# Building a Binder Against a Ferredoxin-Like Subunit, One Substitution at a Time

The target is a nitrite reductase/ring-hydroxylating ferredoxin subunit from Algoriphagus.

Target sequence: MGTFTLGKSRGQVLDMIPEWTINKIHVGEQVIALVRIDVNFHAFQTECPHRGTSLIHGSLTDDCEIICPLHYYRFDLKTVAGKVGSCGDLKIYDTELTDEGLKIFILSV

Starting binder, 80 residues: QSEEEVFELLARRFAKYLGTSPKTARRIAGRMIEEIGAETISRLLREYARSKAAEGRKPSFEEAAIWLQRRLGVYYAEEN

Folding the sequences together gives this model.
Amino acid sequence: MGTFTLGKSRGQVLDMIPEWTINKIHVGEQVIALVRIDVNFHAFQTECPHRGTSLIHGSLTDDCEIICPLHYYRFDLKTVAGKVGSCGDLKIYDTELTDEGLKIFILSV
Amino acid sequence: QSEEEVFELLARRFAKYLGTSPKTARRIAGRMIEEIGAETISRLLREYARSKAAEGRKPSFEEAAIWLQRRLGVYYAEEN
């Protein structure tokens, strides 16, 4: 439960996070995944809701979906709803790109 | 380069250029070494320096820590 800031400016964040990559972000003692598409950032849990397999090693589709590498469950990063074969929704964290960096809001529960 | 030298380099860069506290900078540096390894970090920093020389530019210490995070796909956010 907290607010974290990645980088020190909007330009720095855009410079250091490549598009269409799955990145690991340390937020205190917790680790999350981050995907950038243009100026939109999608922060989500690293563990697949199905069996806890790491999504850092997953795949991205052209439709902004994360695919779990174990059983290929798909999760739409634009919504919270799971897709084919899903056993639950993926936890997505709110973000805000500001002039002071990328804000990431980690809300427990 | 020894692990201690790599640690002090990273900690100093994170403290200075990211505006983070010395305590946080040392924790981040320690985590990078634990997760990645000092030898690997040293090799990547030499790769960065060589890349900048090939471009006819002097390496920037300010950019090195950020470049390293980008190269590895692992980033560290500061708690507000």

Every structure and every change in binding described here is computed; none has been measured in a laboratory.

## Helix 1, beside K8

What happens when a greasy residue near a target lysine becomes an acidic one? The first candidate carries a single substitution, L18E, in the binder's helix 1. Predicted affinity increases, and E18 is carried forward in the current lead. In the starting design, L18 makes only marginal contact with the target's K8. E18 rests against K8 more firmly, and its backbone forms a hydrogen bond to that lysine. A likely reason is charge: a negative side chain suits a positively charged neighbor better than leucine does.

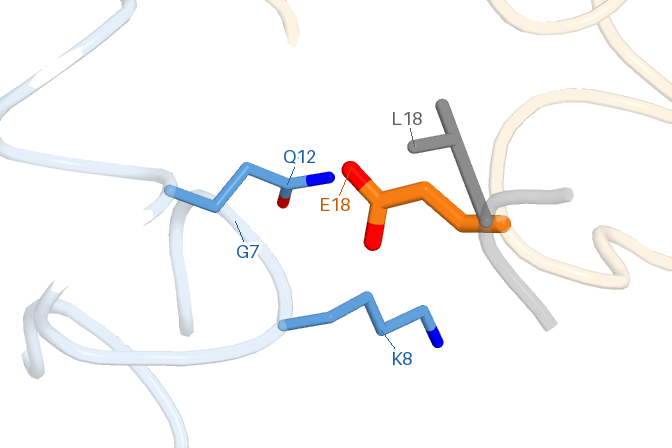
Close-up of L18E, with the old side chain in gray, the new one in orange and the target's G7, K8 and Q12 in blue. These views use one predicted model apiece and draw its polar contacts as dashes; the discussion ignores those that don't recur across predictions.

## The strand that pairs with K24 and H26

Can position 18 do without a side chain while two residues of the binder's strand 1 change as well? This candidate combines E18G, Y76T and A77I. Predicted affinity decreases sharply, so the current lead keeps E18, Y76 and A77. In that lead, E18 sits against the target's K8, Y76 lies against H26, and A77 touches L6 while its backbone pairs with that of H26. The model cannot place the new candidate on the target with any confidence, so there are no new contacts to compare. Nor can the drop be pinned on any one of the three substitutions.

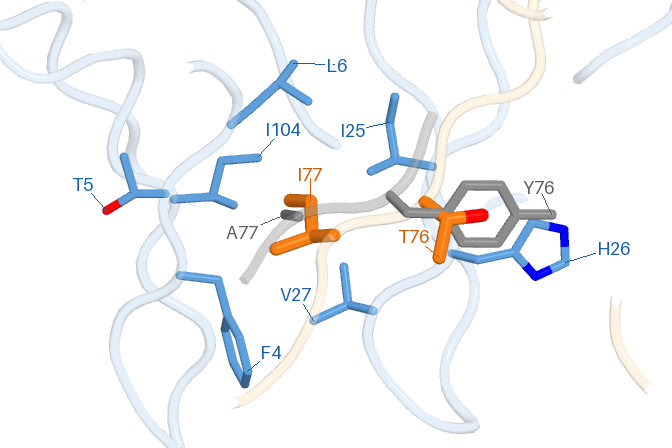
Close-up of Y76T and A77I, with target residues F4, T5, L6, I25, H26, V27 and I104.

What if the same strand receives bulkier hydrophobic groups instead? The next candidate joins A38V + Y75W + A77L. Predicted affinity increases, and all three substitutions enter the current lead. Y75 touches the target's M16, I17, N23 and I25, and its side chain hydrogen-bonds to the backbone of M16. W75 gives up that bond and the N23 contact but reaches L6, and its backbone still pairs with K24 and H26. L77 covers F4, T5, L6 and I25, where A77 met only L6. Position 38, in helix 3, has no steady contact with the target before or after.

The gain comes despite losses elsewhere, including a salt bridge from the binder's E78 to K8. Added hydrophobic surface is a plausible reason, but the three substitutions arrive together, so their shares are unknown.

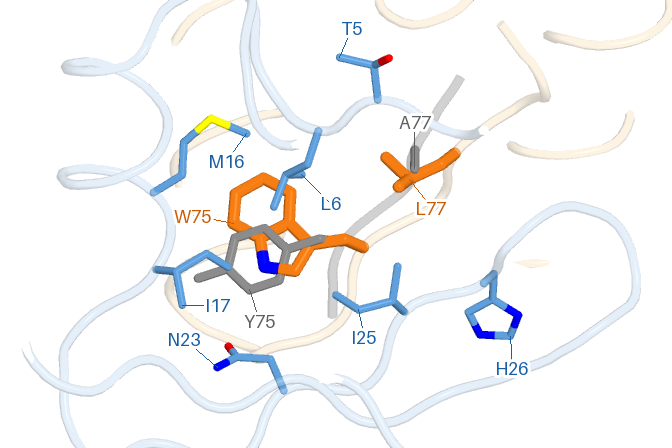
Close-up of Y75W and A77L, with target residues T5, L6, M16, I17, N23, I25 and H26.

## Helices 4 and 2

Does one methylene group matter at the edge of the interface? I66V trims a side chain on helix 4. Predicted affinity stays about the same, and the current lead keeps I66. The isoleucine only grazes the target's Q12 and M16, while the valine grazes M16 alone. Both are hydrophobic and both sit at the margin, which probably explains why the swap matters so little.

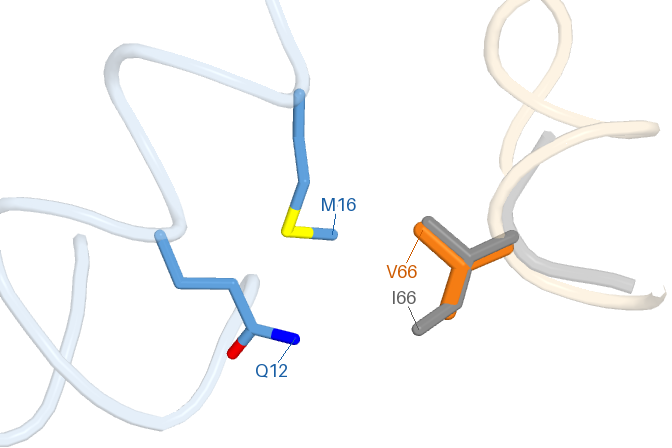
Close-up of I66V, with target residues Q12 and M16.

Is arginine special at position 27, or will any positive charge serve? R27K tests this on helix 2. Predicted affinity is essentially unchanged, and R27 stays in the current lead. Arginine and lysine each form a salt bridge with the target's E29. The candidate also loses a hydrogen bond between the binder's R31 and H26, with no visible cost to the prediction. The shared positive charge is the simplest explanation for the tie.

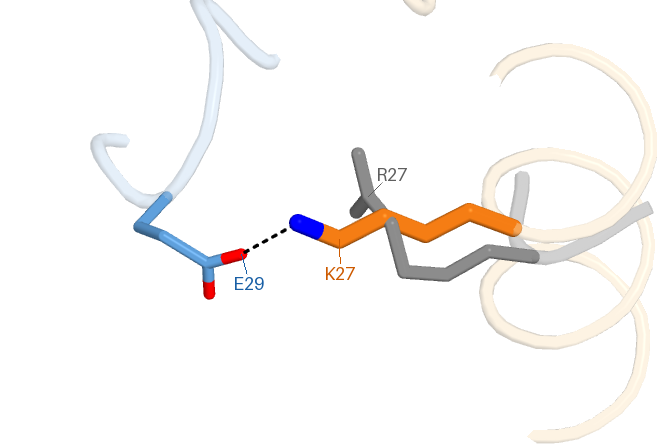
Close-up of R27K, with target residue E29.

## The two ends of the strand

Can the loop just before the strand accept a small polar side chain? G73S replaces a glycine whose backbone pairs with that of the target's K24. Predicted affinity holds level, and G73 remains in the current lead. S73 keeps the backbone pairing and adds contact with N23, while the backbone of the binder's Y17 gains a hydrogen bond to K8. These additions do not register as a predicted improvement. Serine is small, which may be why the loop tolerates it.

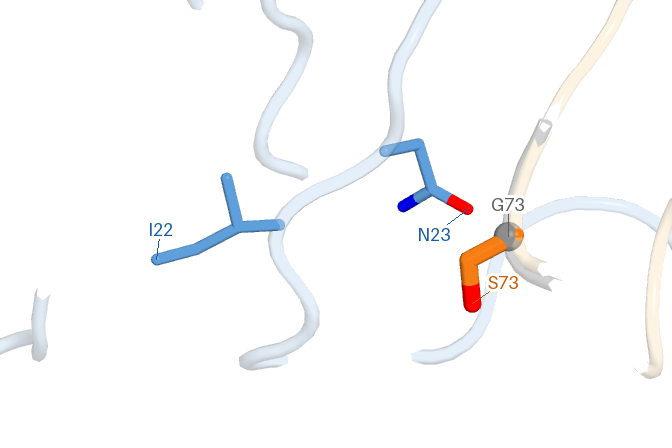
Close-up of G73S, with target residues I22 and N23.

At the other end of the strand, would a large aromatic side chain find more to hold? E79W puts tryptophan where glutamate touches the target's G2 and F4. Predicted affinity barely moves, and the current lead keeps E79. The new side chain spreads widely, reaching G2, T3, F4, V27, Q30 and I106. Meanwhile, the binder's E35 loses its salt bridge with K24, R31 loses its hydrogen bond to H26, and L77 loses a backbone pairing with G28. The added contact may simply be offset by these losses.

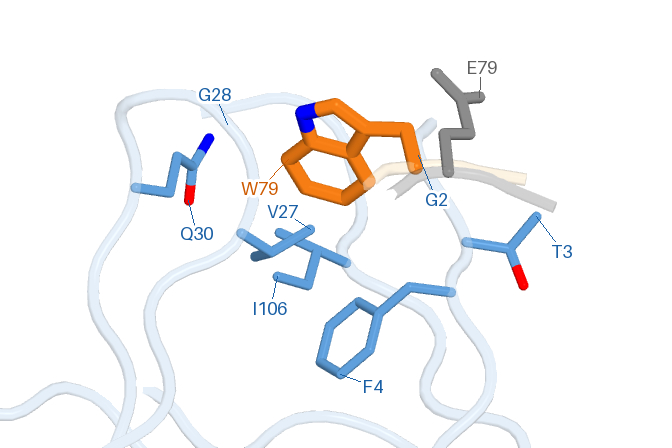
Close-up of E79W, with target residues G2, T3, F4, V27, G28, Q30 and I106.

## E35 and the middle of the strand

If an acidic residue keeps its charge but becomes shorter, does it still do its job? E35D makes that change on helix 2. Predicted affinity is about the same, and E35 stays. The glutamate forms a salt bridge with the target's K24 and a hydrogen bond to H26. The aspartate loses both and only brushes H26, probably because it is shorter. In the same model, the binder's R31 picks up a salt bridge with E29, which may make up for part of the loss.

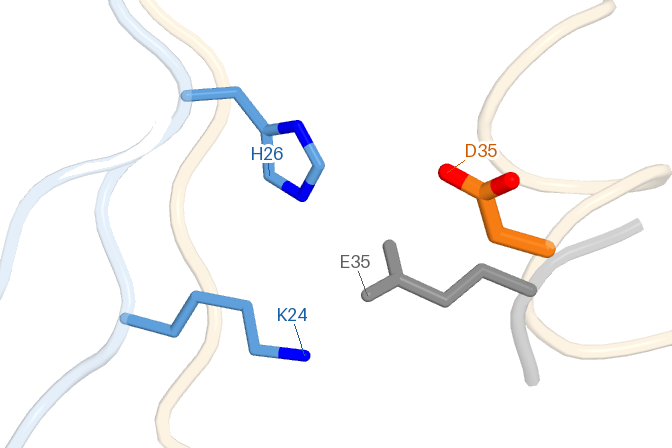
Close-up of E35D, with target residues K24 and H26.

How much depends on the leucine in the middle of the strand? L77G removes its side chain and changes nothing else. Predicted affinity falls sharply, and the current lead retains L77. That leucine covers the target's F4, T5, L6 and I25, while its backbone pairs with H26 and G28. With glycine there, the model offers no dependable placement of the binder. Because this is a lone substitution, the drop belongs to position 77, and the lost hydrophobic side chain is the likeliest reason.

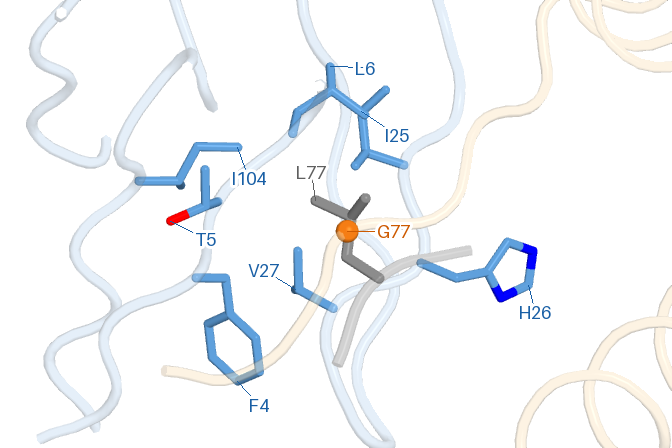
Close-up of L77G, with target residues F4, T5, L6, I25, H26, V27 and I104.

Could branched aliphatic residues replace two neighbors on that strand? This candidate pairs Y76I + L77V. Predicted affinity drops steeply, so Y76 and L77 both remain. I76 still lies against the target's H26, as Y76 does. V77 still meets F4, T5 and L6, but loses I25 and the backbone pairing with G28. The binder's V74 also loses contact with K24, and R31 its hydrogen bond to H26. Valine's smaller size may contribute, but so much contact survives that the scale of the drop is not fully explained, and the two substitutions cannot be separated.

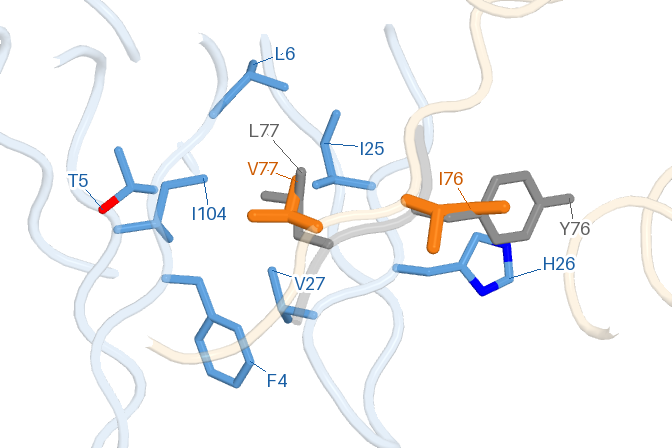
Close-up of Y76I and L77V, with target residues F4, T5, L6, I25, H26, V27 and I104.

## The tail beside F4

What does a proline do near the end of the chain, paired with a change on helix 1? The candidate is R13Y + E79P. Predicted affinity increases, and Y13 and P79 both join the current lead. Position 13 has no steady contact with the target in either form. At position 79, glutamate touches G2 and F4, while proline touches only F4. The contacts therefore do not explain the gain, and nothing here shows which substitution is responsible.

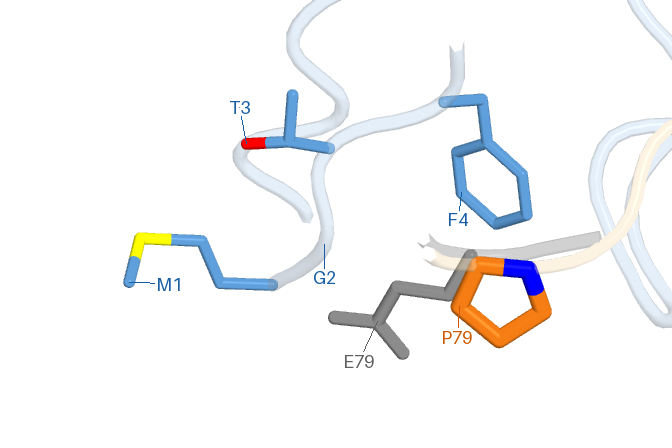
Close-up of E79P, with target residues M1, G2, T3 and F4.

Next door, is the charge on E78 worth keeping? E78A removes it along with most of the side chain. Predicted affinity increases, and A78 is carried forward. Both residues make only slight contact with the target's F4, and the one recorded change nearby is a loss: L77 no longer pairs with the backbone of G28. One possible reason is that a charged group gains little beside a phenylalanine, though the contacts alone do not prove it.

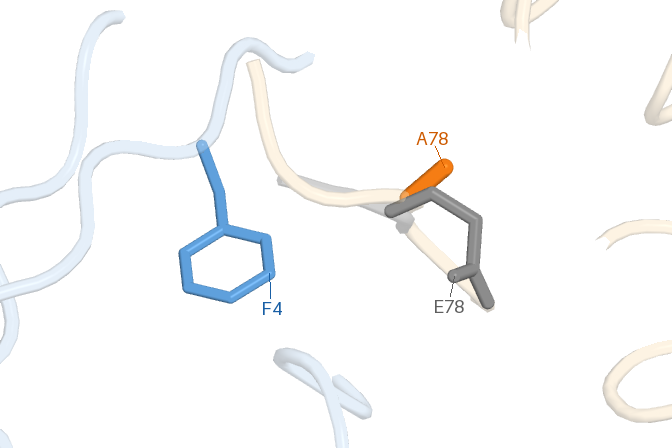
Close-up of E78A, with target residue F4.

If small and uncharged is acceptable here, what about long and uncharged? A78M extends the side chain at the same position. Predicted affinity decreases, and the current lead keeps A78. Methionine adds only a faint touch on the target's T5 to the slight contact with F4. The binder's N80, meanwhile, loses its own contact with F4. The extra bulk may disturb this neighbor.

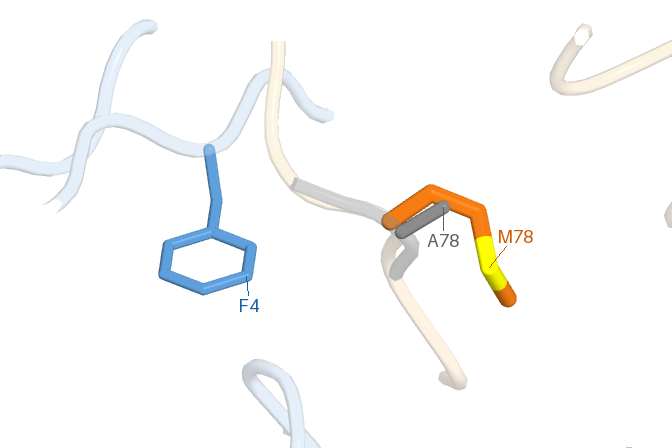
Close-up of A78M, with target residue F4.

## W75, its neighbors and the chain end

Would tyrosine serve at position 75 after all, with a lysine on helix 1? The candidate is Y17K + W75Y. Predicted affinity decreases, leaving Y17 and W75 in place. Y75 keeps W75's contacts with the target's L6, M16, I17 and I25, and adds N23 and a hydrogen bond to the backbone of M16. At position 17, tyrosine lies against K8, bonds to it through its backbone, and hydrogen-bonds to Q12. Lysine loses all of these and gains a bond to the backbone of T5. Putting a second positive charge near K8 may be unfavorable, but the pair does not reveal which substitution matters more.

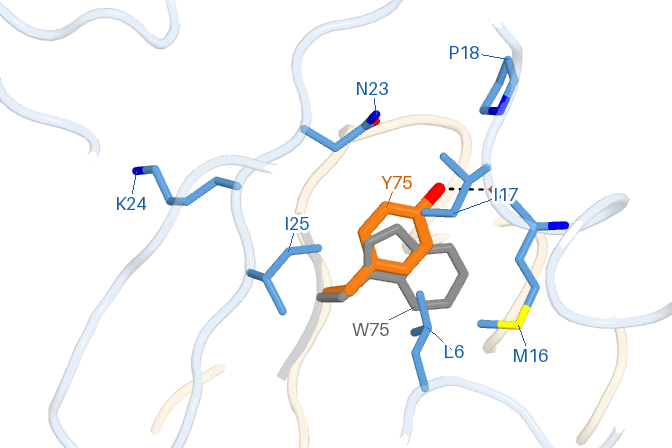
Close-up of W75Y, with target residues L6, M16, I17, P18, N23, K24 and I25.

Can a smaller, more polar ring take tryptophan's place? This candidate joins G73S + W75H. Predicted affinity falls sharply, and G73 and W75 stay. W75 lies across the target's L6, M16, I17 and I25, but the model finds no reliable placement for the histidine version. Since G73S alone left an earlier lead about level, suspicion falls on W75H, where histidine offers less hydrophobic surface. That remains an inference, because W75H is never tried alone.

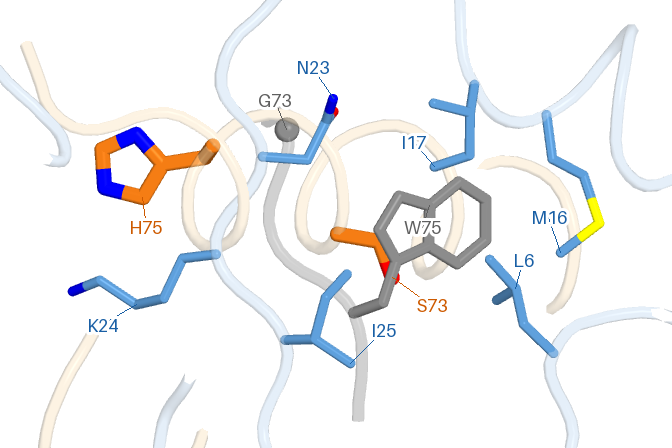
Close-up of G73S and W75H laid onto the earlier design's pose, with target residues L6, M16, I17, N23, K24 and I25.

What if a helix, the strand and the tail all change together? The candidate is E35M + L77V + A78Y. Predicted affinity drops steeply, and none of the three is kept. M35 rests against the target's H26 but cannot replace E35's salt bridge with K24, since methionine has no charge. V77 loses I25, and Y78 adds only a faint touch on T5. The backbone bond from Y17 to K8 disappears as well. The blame cannot be divided among the three.

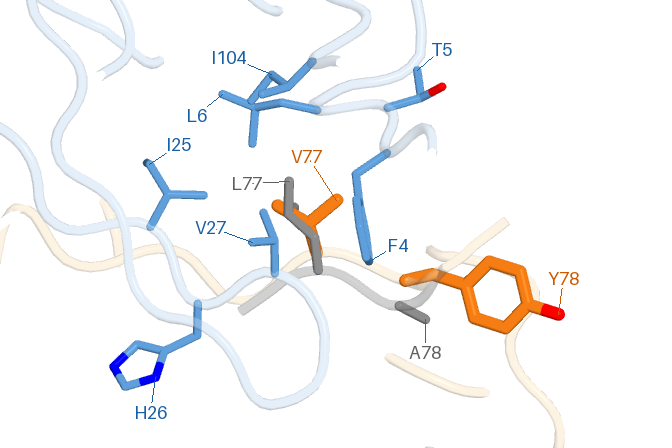
Close-up of L77V and A78Y, with target residues F4, T5, L6, I25, H26, V27 and I104.

Does the terminal residue need its polar side chain? N80M replaces it with a hydrophobic one. Predicted affinity is about the same, and N80 stays. Both residues pair with the backbone of the target's T3 and rest against T3 and F4, while asparagine also hydrogen-bonds to T5. Losing that bond has little predicted effect, perhaps because the other contacts remain.

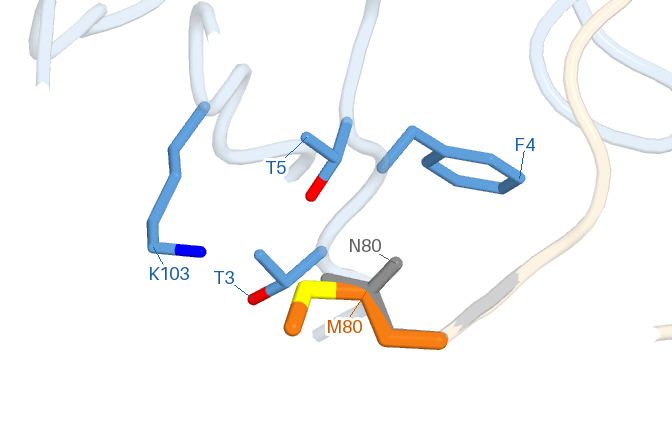
Close-up of N80M, with target residues T3, F4, T5 and K103.

The overall best is therefore the lead established by E78A, which also carries L18E, A38V, Y75W, A77L, R13Y and E79P. Its predicted affinity is far higher than that of the starting design.

Final binder: QSEEEVFELLARYFAKYEGTSPKTARRIAGRMIEEIGVETISRLLREYARSKAAEGRKPSFEEAAIWLQRRLGVWYLAPN

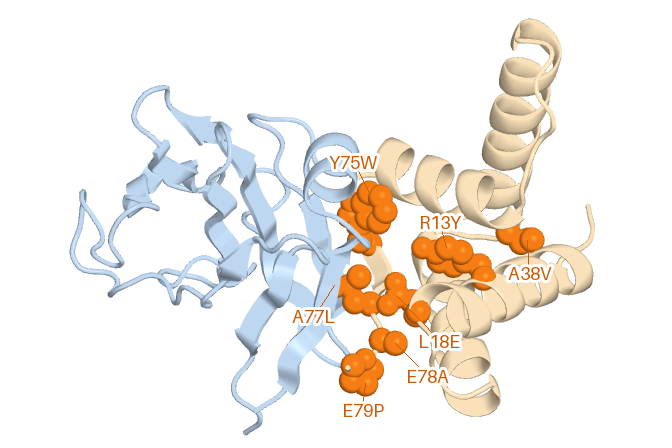
The whole final complex, with the target in pale blue, the binder in pale orange and the side chains that differ from the start as orange spheres.

## What this target wants from a binder

The predictions favor a hydrophobic strand laid along the target's K24 and H26, with charged helix residues beside it. Position 77 carries the clearest demand. Leucine, reaching F4, L6 and I25, is the residue to keep: glycine alone is predicted to be very costly, and valine appears only in combinations that fall sharply. At position 75, a large aromatic side chain suits the patch formed by L6, M16, I17 and I25. Tryptophan is the favored choice, though its advantage over tyrosine is never isolated, and histidine looks risky. Y76 is best left alone, since both of its replacements occur in combinations that fail badly.

On the helices, the predictions favor matching charges to the target. Glutamate at 18 suits K8, and a positive residue at 27 suits E29, whether arginine or lysine. An acidic residue at 35 faces K24 and H26; aspartate is tolerated, while methionine appears only in a poor combination. Y17 is worth keeping near K8 and Q12, although the case against lysine there is tangled with a change at 75.

In the tail beside F4, position 78 favors a small, uncharged residue: alanine improves on glutamate, and methionine gives some of that back. Proline at 79 arrives with a gain it shares with R13Y, while tryptophan there brings many contacts but no predicted benefit. Positions 66, 73 and 80 tolerate the single changes tried, so they offer some freedom.

The broader lesson is to protect the hydrophobic center of the strand, match charge around it, and avoid bulk at 78. More contacts do not guarantee a better prediction.